# Reading an antibody interface with a cytochrome b5 domain protein

The target, a cytochrome b5 heme-binding domain-containing protein from Tylenchomorpha: MSLGVPSTVKSETGRVKVALAPDRSLMAWVRLSESEDLASQKLMSVDDEELKQHNRIEDCWIVLFGMVYDVTRYLEFHPGGVDEIMQVAGGDGTRLFQEEHGWVNYQNMLKSCIVGPYRKSS

The starting antibody Fv: VH: EVQLVESGGGLVKPGGSLRLSCAASGFTFSDSMMSWVRQTPEKRLEWVATIFPDGDLTYFPDSVQGRFTISRDNAKNSLYLQMNSLRAEDTAVYYCARFKIEDSELIYDSWGQGTTVTVSS VL: DIVMTQTPLSLSVTPGQPASISCKSSQSLLGANGDNALNWYLQKPGQSPQLLIYLASELASGVPDRFSGSGSGTDFTLKISRVEAEDVGVYYCLQTRYIPLTFGGGTKVEIK

This is the structural model for those sequences.
Amino acid sequence: MSLGVPSTVKSETGRVKVALAPDRSLMAWVRLSESEDLASQKLMSVDDEELKQHNRIEDCWIVLFGMVYDVTRYLEFHPGGVDEIMQVAGGDGTRLFQEEHGWVNYQNMLKSCIVGPYRKSS
Amino acid sequence: EVQLVESGGGLVKPGGSLRLSCAASGFTFSDSMMSWVRQTPEKRLEWVATIFPDGDLTYFPDSVQGRFTISRDNAKNSLYLQMNSLRAEDTAVYYCARFKIEDSELIYDSWGQGTTVTVSS
Amino acid sequence: DIVMTQTPLSLSVTPGQPASISCKSSQSLLGANGDNALNWYLQKPGQSPQLLIYLASELASGVPDRFSGSGSGTDFTLKISRVEAEDVGVYYCLQTRYIPLTFGGGTKVEIK
């Protein structure tokens, strides 16, 4: 029941989006994230109004432990599939992450995806 | 009364290193975001670094990324800026500033008096 | 990086007369919540900067009401309705929406 470190390519859903890269493994994600800055923008703070505008497959932000991540490019590498993340798109996914993952080094996995710190309204 | 006192400035040659300190008092330091902001000889203000309250998140502009490190010691109410590989363009007065939220907006509500760094051959 | 452009670069003002300073950003500072992430600071001679205005138009505590701020999106204005001797210094705008944080180049206000 865990999304752990991705180790294999997800063939049916992830493969539809792959043009030149047959591999959706952890190593492929690490190479991509180390080679590019994947966040669409970098903000000093992100409130709920800003966050909820990014709730689509082509523009997907989530909150994990008080930090907002632009996971748009990560979706196709996610071993639990795109639909799992889309449950919390534009919102706080911390609880879902805790329930699905016993331990994952998300800080290193998503370092290139950081948008900014989350400031929950009221 | 909030007080921020910078120290550690001086003259250093290009390629050298310097460590700045900021002693804080009059507020709960461990709850505050802190920044370094510098003022060039031309009087331009430039953001240099921000550190979050528990030290786990830091931000820098590209101009200093990889050369400067910001850190804090909450037990000592102290903020630090380690500057390596210094260049002439790093010459400035360096301010320690408290960066806080007011009405959901980020502001610099308190600034120290600054410490001067001169990078010259 | 967001470029903040202030005009004019300097003002020489007769005491009691109004002053107006423009700050333009290269991208909108208007957040999804309708607030503009723009501050105005004054640095008096020999002093550190001090906050005058935040959210483009809100006066900071202790700031006289002869100061006002307006604008939205990319165009912002600081006004002083009647300049006094204590208002001399350099005025800076700061955008706090995007990383890196960027200041305007400053506007020097002098009394003539």
């Amino acid at each position: 029941m865990s999304l752990g470190v991705p180790s294999t390519v997800k063939s049916e859903t992830g493969r539809v989006k792959v043009a030149l890269a047959p591999d959706r493994s952890l190593m492929a994600w690490v190479r991509l994230s180390e080679s590019e800055d994947l966040a669409s923008q970098k903000l000093m703070s992100v409130d709920d109004e800003e966050l909820k505008q990014h709730n689509r497959i082509e523009d997907c932000w989530i909150v994990l432990f008080g930090m907002v991540y632009d996971v748009t490019r990560y979706l196709e590498f996610h071993p639990g599939g795109v639909d799992e993340i889309m449950q919390v798109a534009g919102g706080d996914g911390t609880r879902l992450f805790q329930e699905e993952h016993g331990w994952v080094n998300y800080q290193n996995m998503l370092k290139s995806c950081i948008v900014g710190p989350y400031r929950k309204s009221s | 009364e909030v007080q921020l006192v910078e120290s550690g400035g001086g003259l250093v040659k290009p390629g050298g290193s310097l460590r700045l300190s900021c002693a804080a008092s009059g507020f709960t330091f461990s709850d505050s975001m802190m920044s370094w902001v510098r003022q060039t000889p031309e009087k331009r203000l430039e953001w240099v670094a921000t550190i979050f309250p528990d030290g786990d998140l830091t931000y820098f502009p590209d101009s200093v990324q990889g050369r400067f490190t910001i850190s804090r010691d909450n037990a000592k109410n102290s903020l630090y800026l380690q500057m390596n590989s210094l260049r002439a363009e790093d010459t400035a007065v360096y301010y320690c500033a408290r960066f806080k939220i007011e009405d959901s907006e980020l502001i610099y509500d308190s600034w120290g008096q600054g410490t001067t760094v001169t990078v010259s051959s | 990086d967001i470029v903040m452009t202030q005009t004019p670069l300097s003002l020489s003002v007769t005491p009691g007369q109004p002053a107006s300073i423009s700050c333009k950003s290269s991208q909108s500072l208007l957040g999804a919540n309708g607030d503009n992430a723009l501050n105005w600071y004054l640095q008096k001679p020999g002093q550190s900067p001090q906050l005058l205005i935040y959210l483009a138009s809100e006066l900071a505590s202790g700031v006289p009401d002869r100061f006002s701020g307006s604008g939205s999106g990319t165009d912002f204005t600081l006004k002083i309705s009647r300049v006094e001797a204590e208002d001399v210094g350099v005025y800076y705008c700061l955008q706090t929406r995007y990383i890196p944080l960027t200041f305007g180049g400053g506007t020097k206000v002098e009394i003539k």

The site centers on the target loop Q41 to D47, the helical residues E49, E50 and Q53, and a neighboring patch of M67, I114 to P117, and R119. Binder residues carry a VH or VL label, target residues carry none, and numbering is sequential along each chain.

All structures and binding effects here are computed, and only experiments could confirm them. Each step makes its swaps in the working design, the best one so far, and is compared with it.

## The target loop and its acidic edge

Problem 1. How does VL N33D+I99L change affinity for the target?

Solution. It probably lowers it sharply. VL N33 hydrogen-bonds to D47 and rests on E49, while VL I99 lies along K42, L43 and M44, with a backbone hydrogen bond to K42. The variant has no reliable pose. Aspartate may repel the two acids, though the leucine could also contribute.

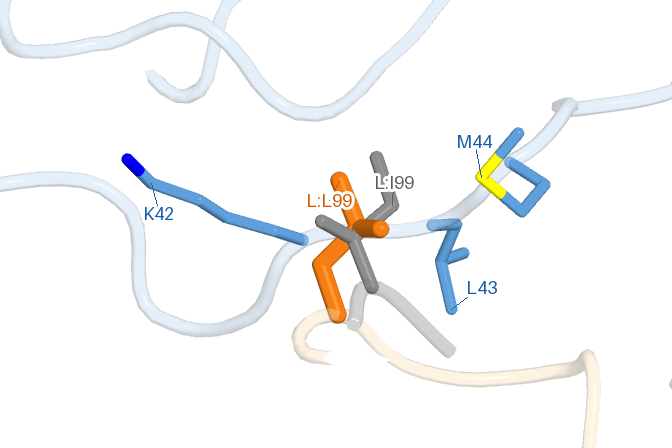
VL I99L beside K42, L43 and M44, with the old side chain gray, the new one orange and target residues blue. The close-ups each come from a single predicted structure, whose polar contacts are dashed; a bond that most other predictions lack is treated as absent in the text.

Problem 2. Does VH F99Y + VL R97M cost us any binding?

Solution. Yes, a large loss is predicted. VH F99 sits against M44. VL R97 touches L43, pairs backbones with M44 and forms a salt bridge with E50. Methionine cannot keep that bridge, and tyrosine brings a hydroxyl to a nonpolar contact. Either could matter, but the variant's placement is too uncertain to tell.

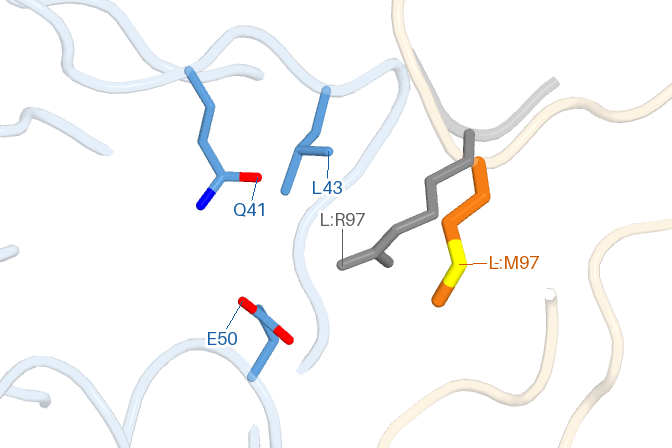
VL R97M with Q41, L43 and E50.

Problem 3. Suppose we introduce VL G31L+R97V. What happens to binding?

Solution. Predicted binding falls steeply, with no dependable pose. Valine gives up the charge facing E50, and leucine adds bulk where VL G31 only grazes that residue.

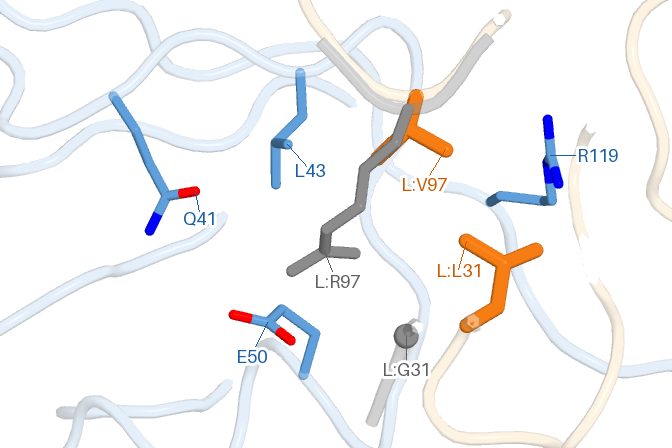
VL R97V and G31L with Q41, L43, E50 and R119.

Problem 4. How does VL N33R+I99V change affinity?

Solution. It probably leaves it about unchanged. VL R33 turns the hydrogen bond to D47 into a salt bridge and still touches E49. The smaller VL V99 lets go of L43 but keeps K42 and M44. A gain may offset a loss, or both swaps may be neutral. We keep the starting design.

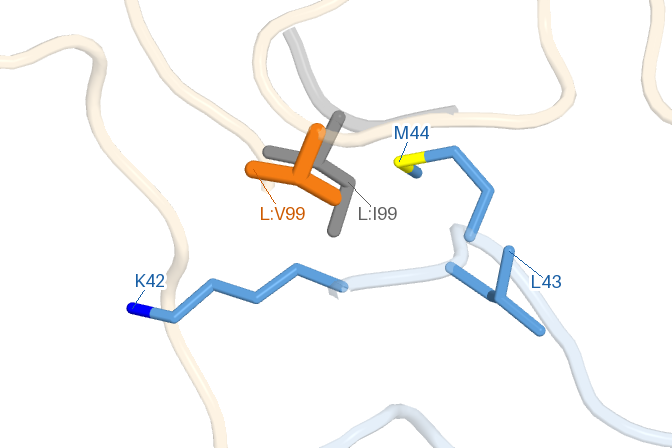
VL I99V with K42, L43 and M44.

Problem 5. Does VH F99M + VL G31S cost us any binding?

Solution. Yes, the model predicts a heavy loss and finds no convincing pose. A flexible chain replaces the flat ring against M44, and serine may restrict a loop that glycine leaves free. Their effects cannot be separated.

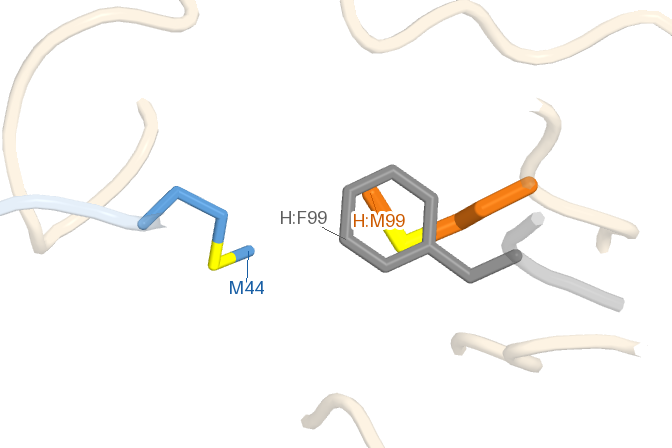
VH F99M with M44.

Problem 6. What happens to binding with VL G31Q+N33E?

Solution. It is expected to drop sharply, again without a trustworthy pose. Glutamine adds bulk near E50, and glutamate replaces the amide that bonds to D47. As in step 1, repulsion from D47 and E49 is plausible.

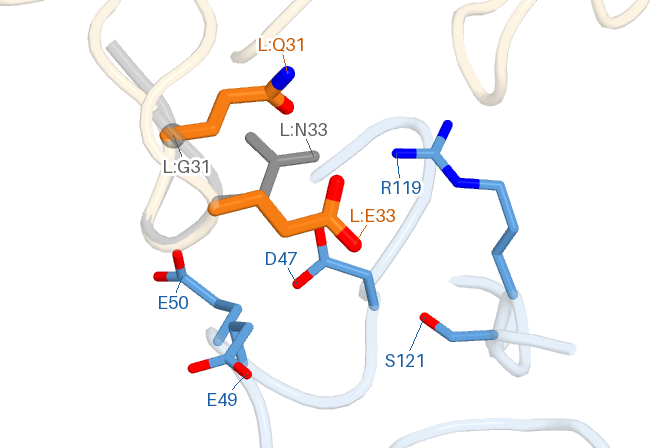
VL N33E and G31Q with D47, E49, E50, R119 and S121.

## Around M44

Problem 7. How does VL R97Y alone change affinity?

Solution. It probably lowers it greatly, and no pose is well supported. Tyrosine cannot form a salt bridge with E50, which suggests that this design relies on the arginine's charge or shape.

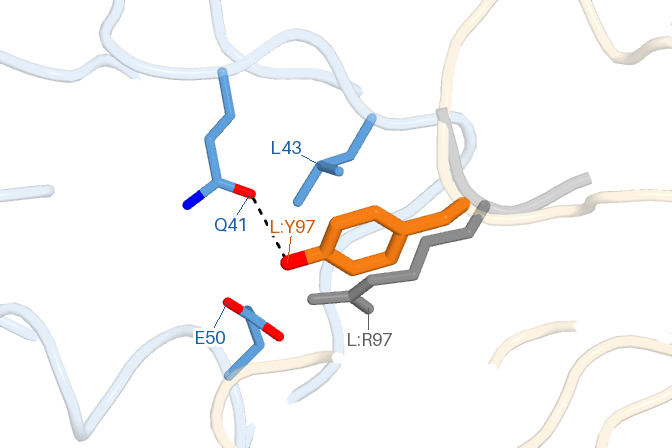
VL R97Y with Q41, L43 and E50.

Problem 8. Does VH M34N + VL L101M cost us any binding?

Solution. No, it gains predicted binding, and the pair enters the working design. VL 101 packs against M44 before and after, while VH 34 has no lasting target contact in either form. Flexible methionine might fit M44 better, but the contacts do not explain the gain.

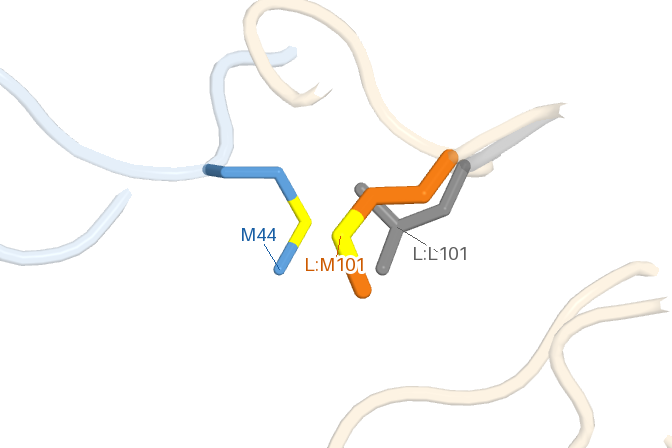
VL L101M with M44.

Problem 9. Suppose we introduce VL R97Y into this working design. What happens?

Solution. Computed binding decreases sharply, and the pose is again unresolved. The swaps from step 8 apparently do not compensate for losing the arginine that meets E50.

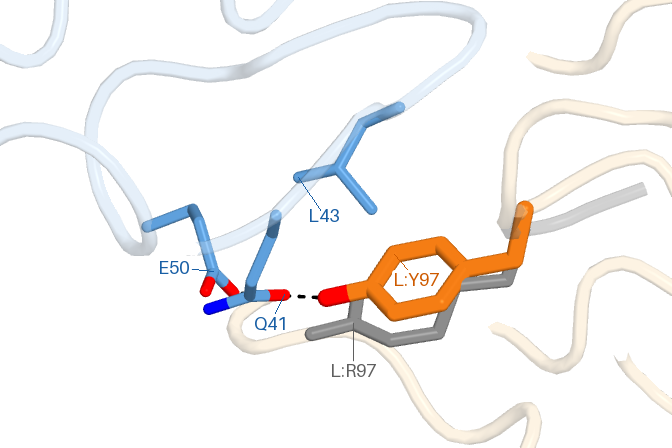
VL R97Y in the updated design, with Q41, L43 and E50.

Problem 10. How does VL T96P change affinity?

Solution. It probably raises it, so we carry it forward. Both threonine and proline only brush M44, and the contact changes lie elsewhere. VH Y59 leaves P117, settles against K42 and M44, and hydrogen-bonds to the L43 backbone. VL A32 loses its backbone bond to E50. Proline restricts the backbone, so it may reshape CDR-L3 and shift how the antibody sits.

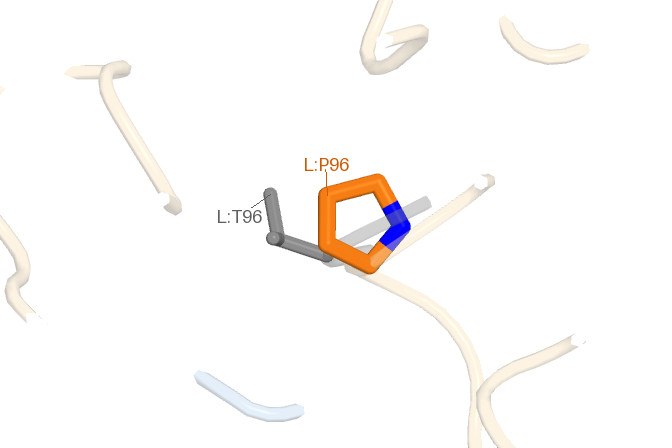
VL T96P, with no target residue close enough to draw.

## The VH side of the interface

Problem 11. Does VH F52L+I101L cost us any binding?

Solution. Yes, the predicted loss is large. VH L52 still meets P117, but without an aromatic face. VH L101 still touches R119, but loses isoleucine's contact with S45 and the backbone hydrogen bond to R119. VH Y59 also loses its bond to the V115 backbone. Shape seems to matter here as well as hydrophobicity, though neither swap is tested alone.

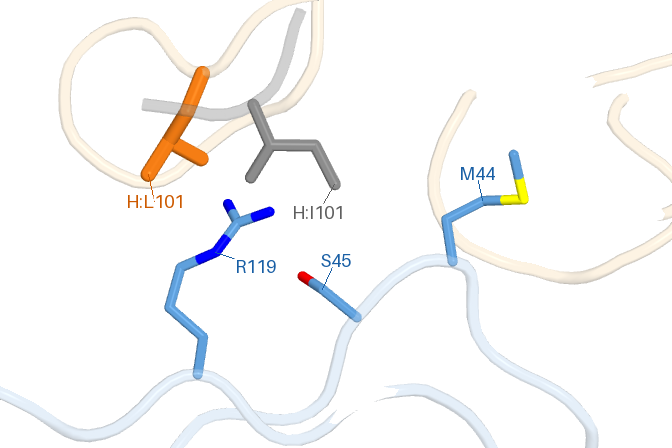
VH I101L with M44, S45 and R119.

Problem 12. What happens to binding with VH M33R+Y59F?

Solution. Predicted binding stays about level, and the working design stands. VH R33 loses methionine's faint contact with M44. Without the hydroxyl, VH F59 gives up backbone bonds to L43 and V115, and packs on M44 and P117 instead of K42 to M44. VL N33 also releases D47. Possible compensation comes from VH W47 and L106 reaching M44, and from VL A32 bonding to E50 again.

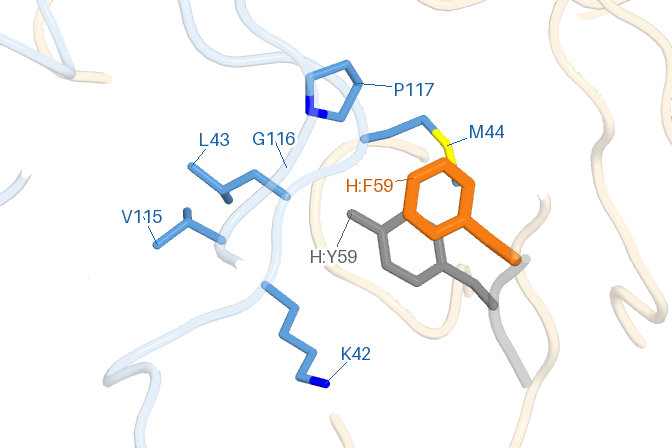
VH Y59F with K42 to M44 and V115 to P117.

## D47 and the flanks of the site

Problem 13. How does VL G31R+R97Y change affinity?

Solution. It probably raises it, and both swaps join the working design. VL 31, previously out of steady contact, now forms a salt bridge with D47. VL Y97 gives up the bridge to E50 but keeps the backbone pairing with M44, lies against L43 and S45, and hydrogen-bonds to the S45 backbone. VH I101 also reaches M44.

The same tyrosine fares badly in steps 7 and 9. Here VL R31 may replace the lost positive charge, or VL P96 may position the ring differently. No variant separates these explanations.

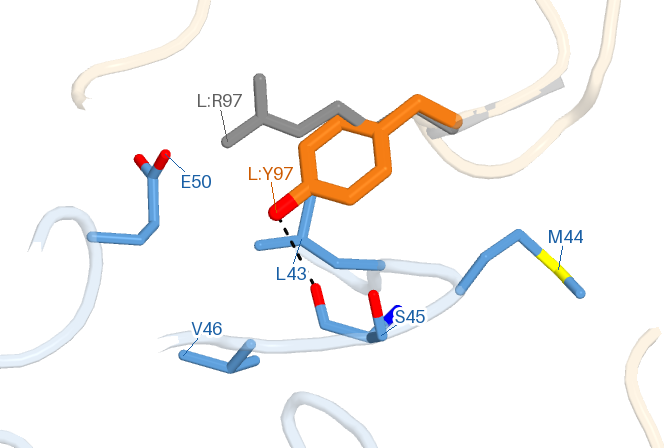
VL R97Y with L43, M44, S45, V46 and E50.

Problem 14. Does VL N33K cost us any binding?

Solution. No, modelled binding holds, and we retain asparagine. Lysine forms a salt bridge with D47 and stays against E49, while VH M33 gains contact with M44. However, VL R31 loses its own bridge to D47, so the two positive residues may simply trade roles.

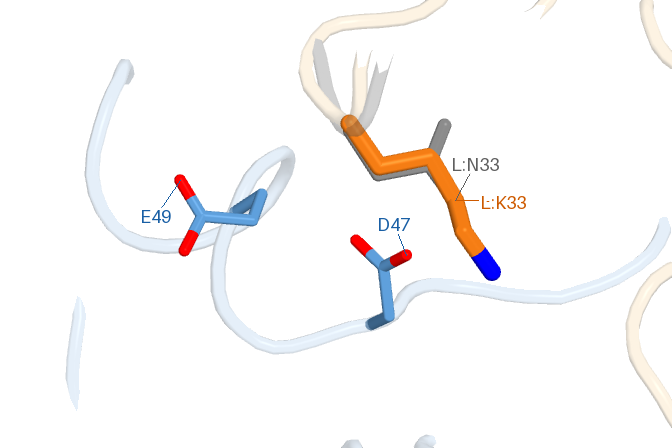
VL N33K with D47 and E49.

Problem 15. Suppose we introduce VH L57Y + VL N33D. What happens to binding?

Solution. A large decrease is predicted, so neither swap is kept. VL D33 places a negative charge close to D47, where asparagine makes a hydrogen bond. The larger VH Y57 keeps M67 but trades P117 for I114. VH F52 and I101 both leave M44, and VL Y97 loses its bond to S45. Repulsion fits the earlier acidic swaps, although the tyrosine may share the blame.

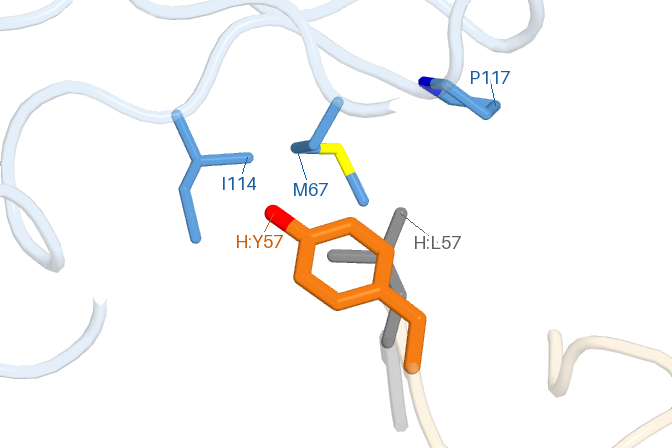
VH L57Y with M67, I114 and P117.

## What the target wants

The best design comes from step 13 and combines VH M34N with VL G31R+T96P+R97Y+L101M. Its predicted binding is far better than the start's, and its interface is modelled with confidence.

Its sequence: VH: EVQLVESGGGLVKPGGSLRLSCAASGFTFSDSMNSWVRQTPEKRLEWVATIFPDGDLTYFPDSVQGRFTISRDNAKNSLYLQMNSLRAEDTAVYYCARFKIEDSELIYDSWGQGTTVTVSS VL: DIVMTQTPLSLSVTPGQPASISCKSSQSLLRANGDNALNWYLQKPGQSPQLLIYLASELASGVPDRFSGSGSGTDFTLKISRVEAEDVGVYYCLQPYYIPMTFGGGTKVEIK

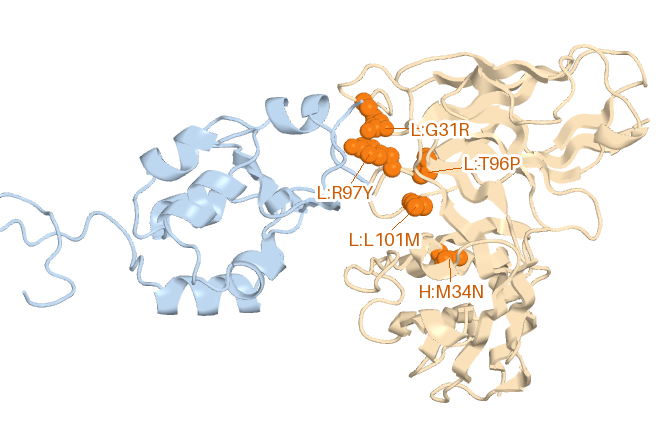
The whole final complex, with the target pale blue, the binder pale orange and side chains that differ from the start as orange spheres.

The predictions favor a nonpolar and aromatic enclosure for M44, built from VH F52, Y59, F99 and I101 with VL I99 and M101. VL 97 and 99 anchor the target loop through backbone hydrogen bonds, with proline preferred at VL 96. VL Y98 covers L43, and VH F52 and L57 cover P117. Phenylalanine at VH 59 and valine at VL 99 appear tolerable in the pairs tested.

At the acidic edge, they favor arginine at VL 31 and an amide or positive side chain at VL 33, although a second positive charge near D47 brings no evident gain. Tyrosine at VL 97 is favored only in the design that also carries VL R31 and P96.

The computed results argue against acids at VL 33 and against removing VL R97 without such support. They also urge caution in replacing VH F52, L57, F99 or I101, each changed only in pairs that fare much worse.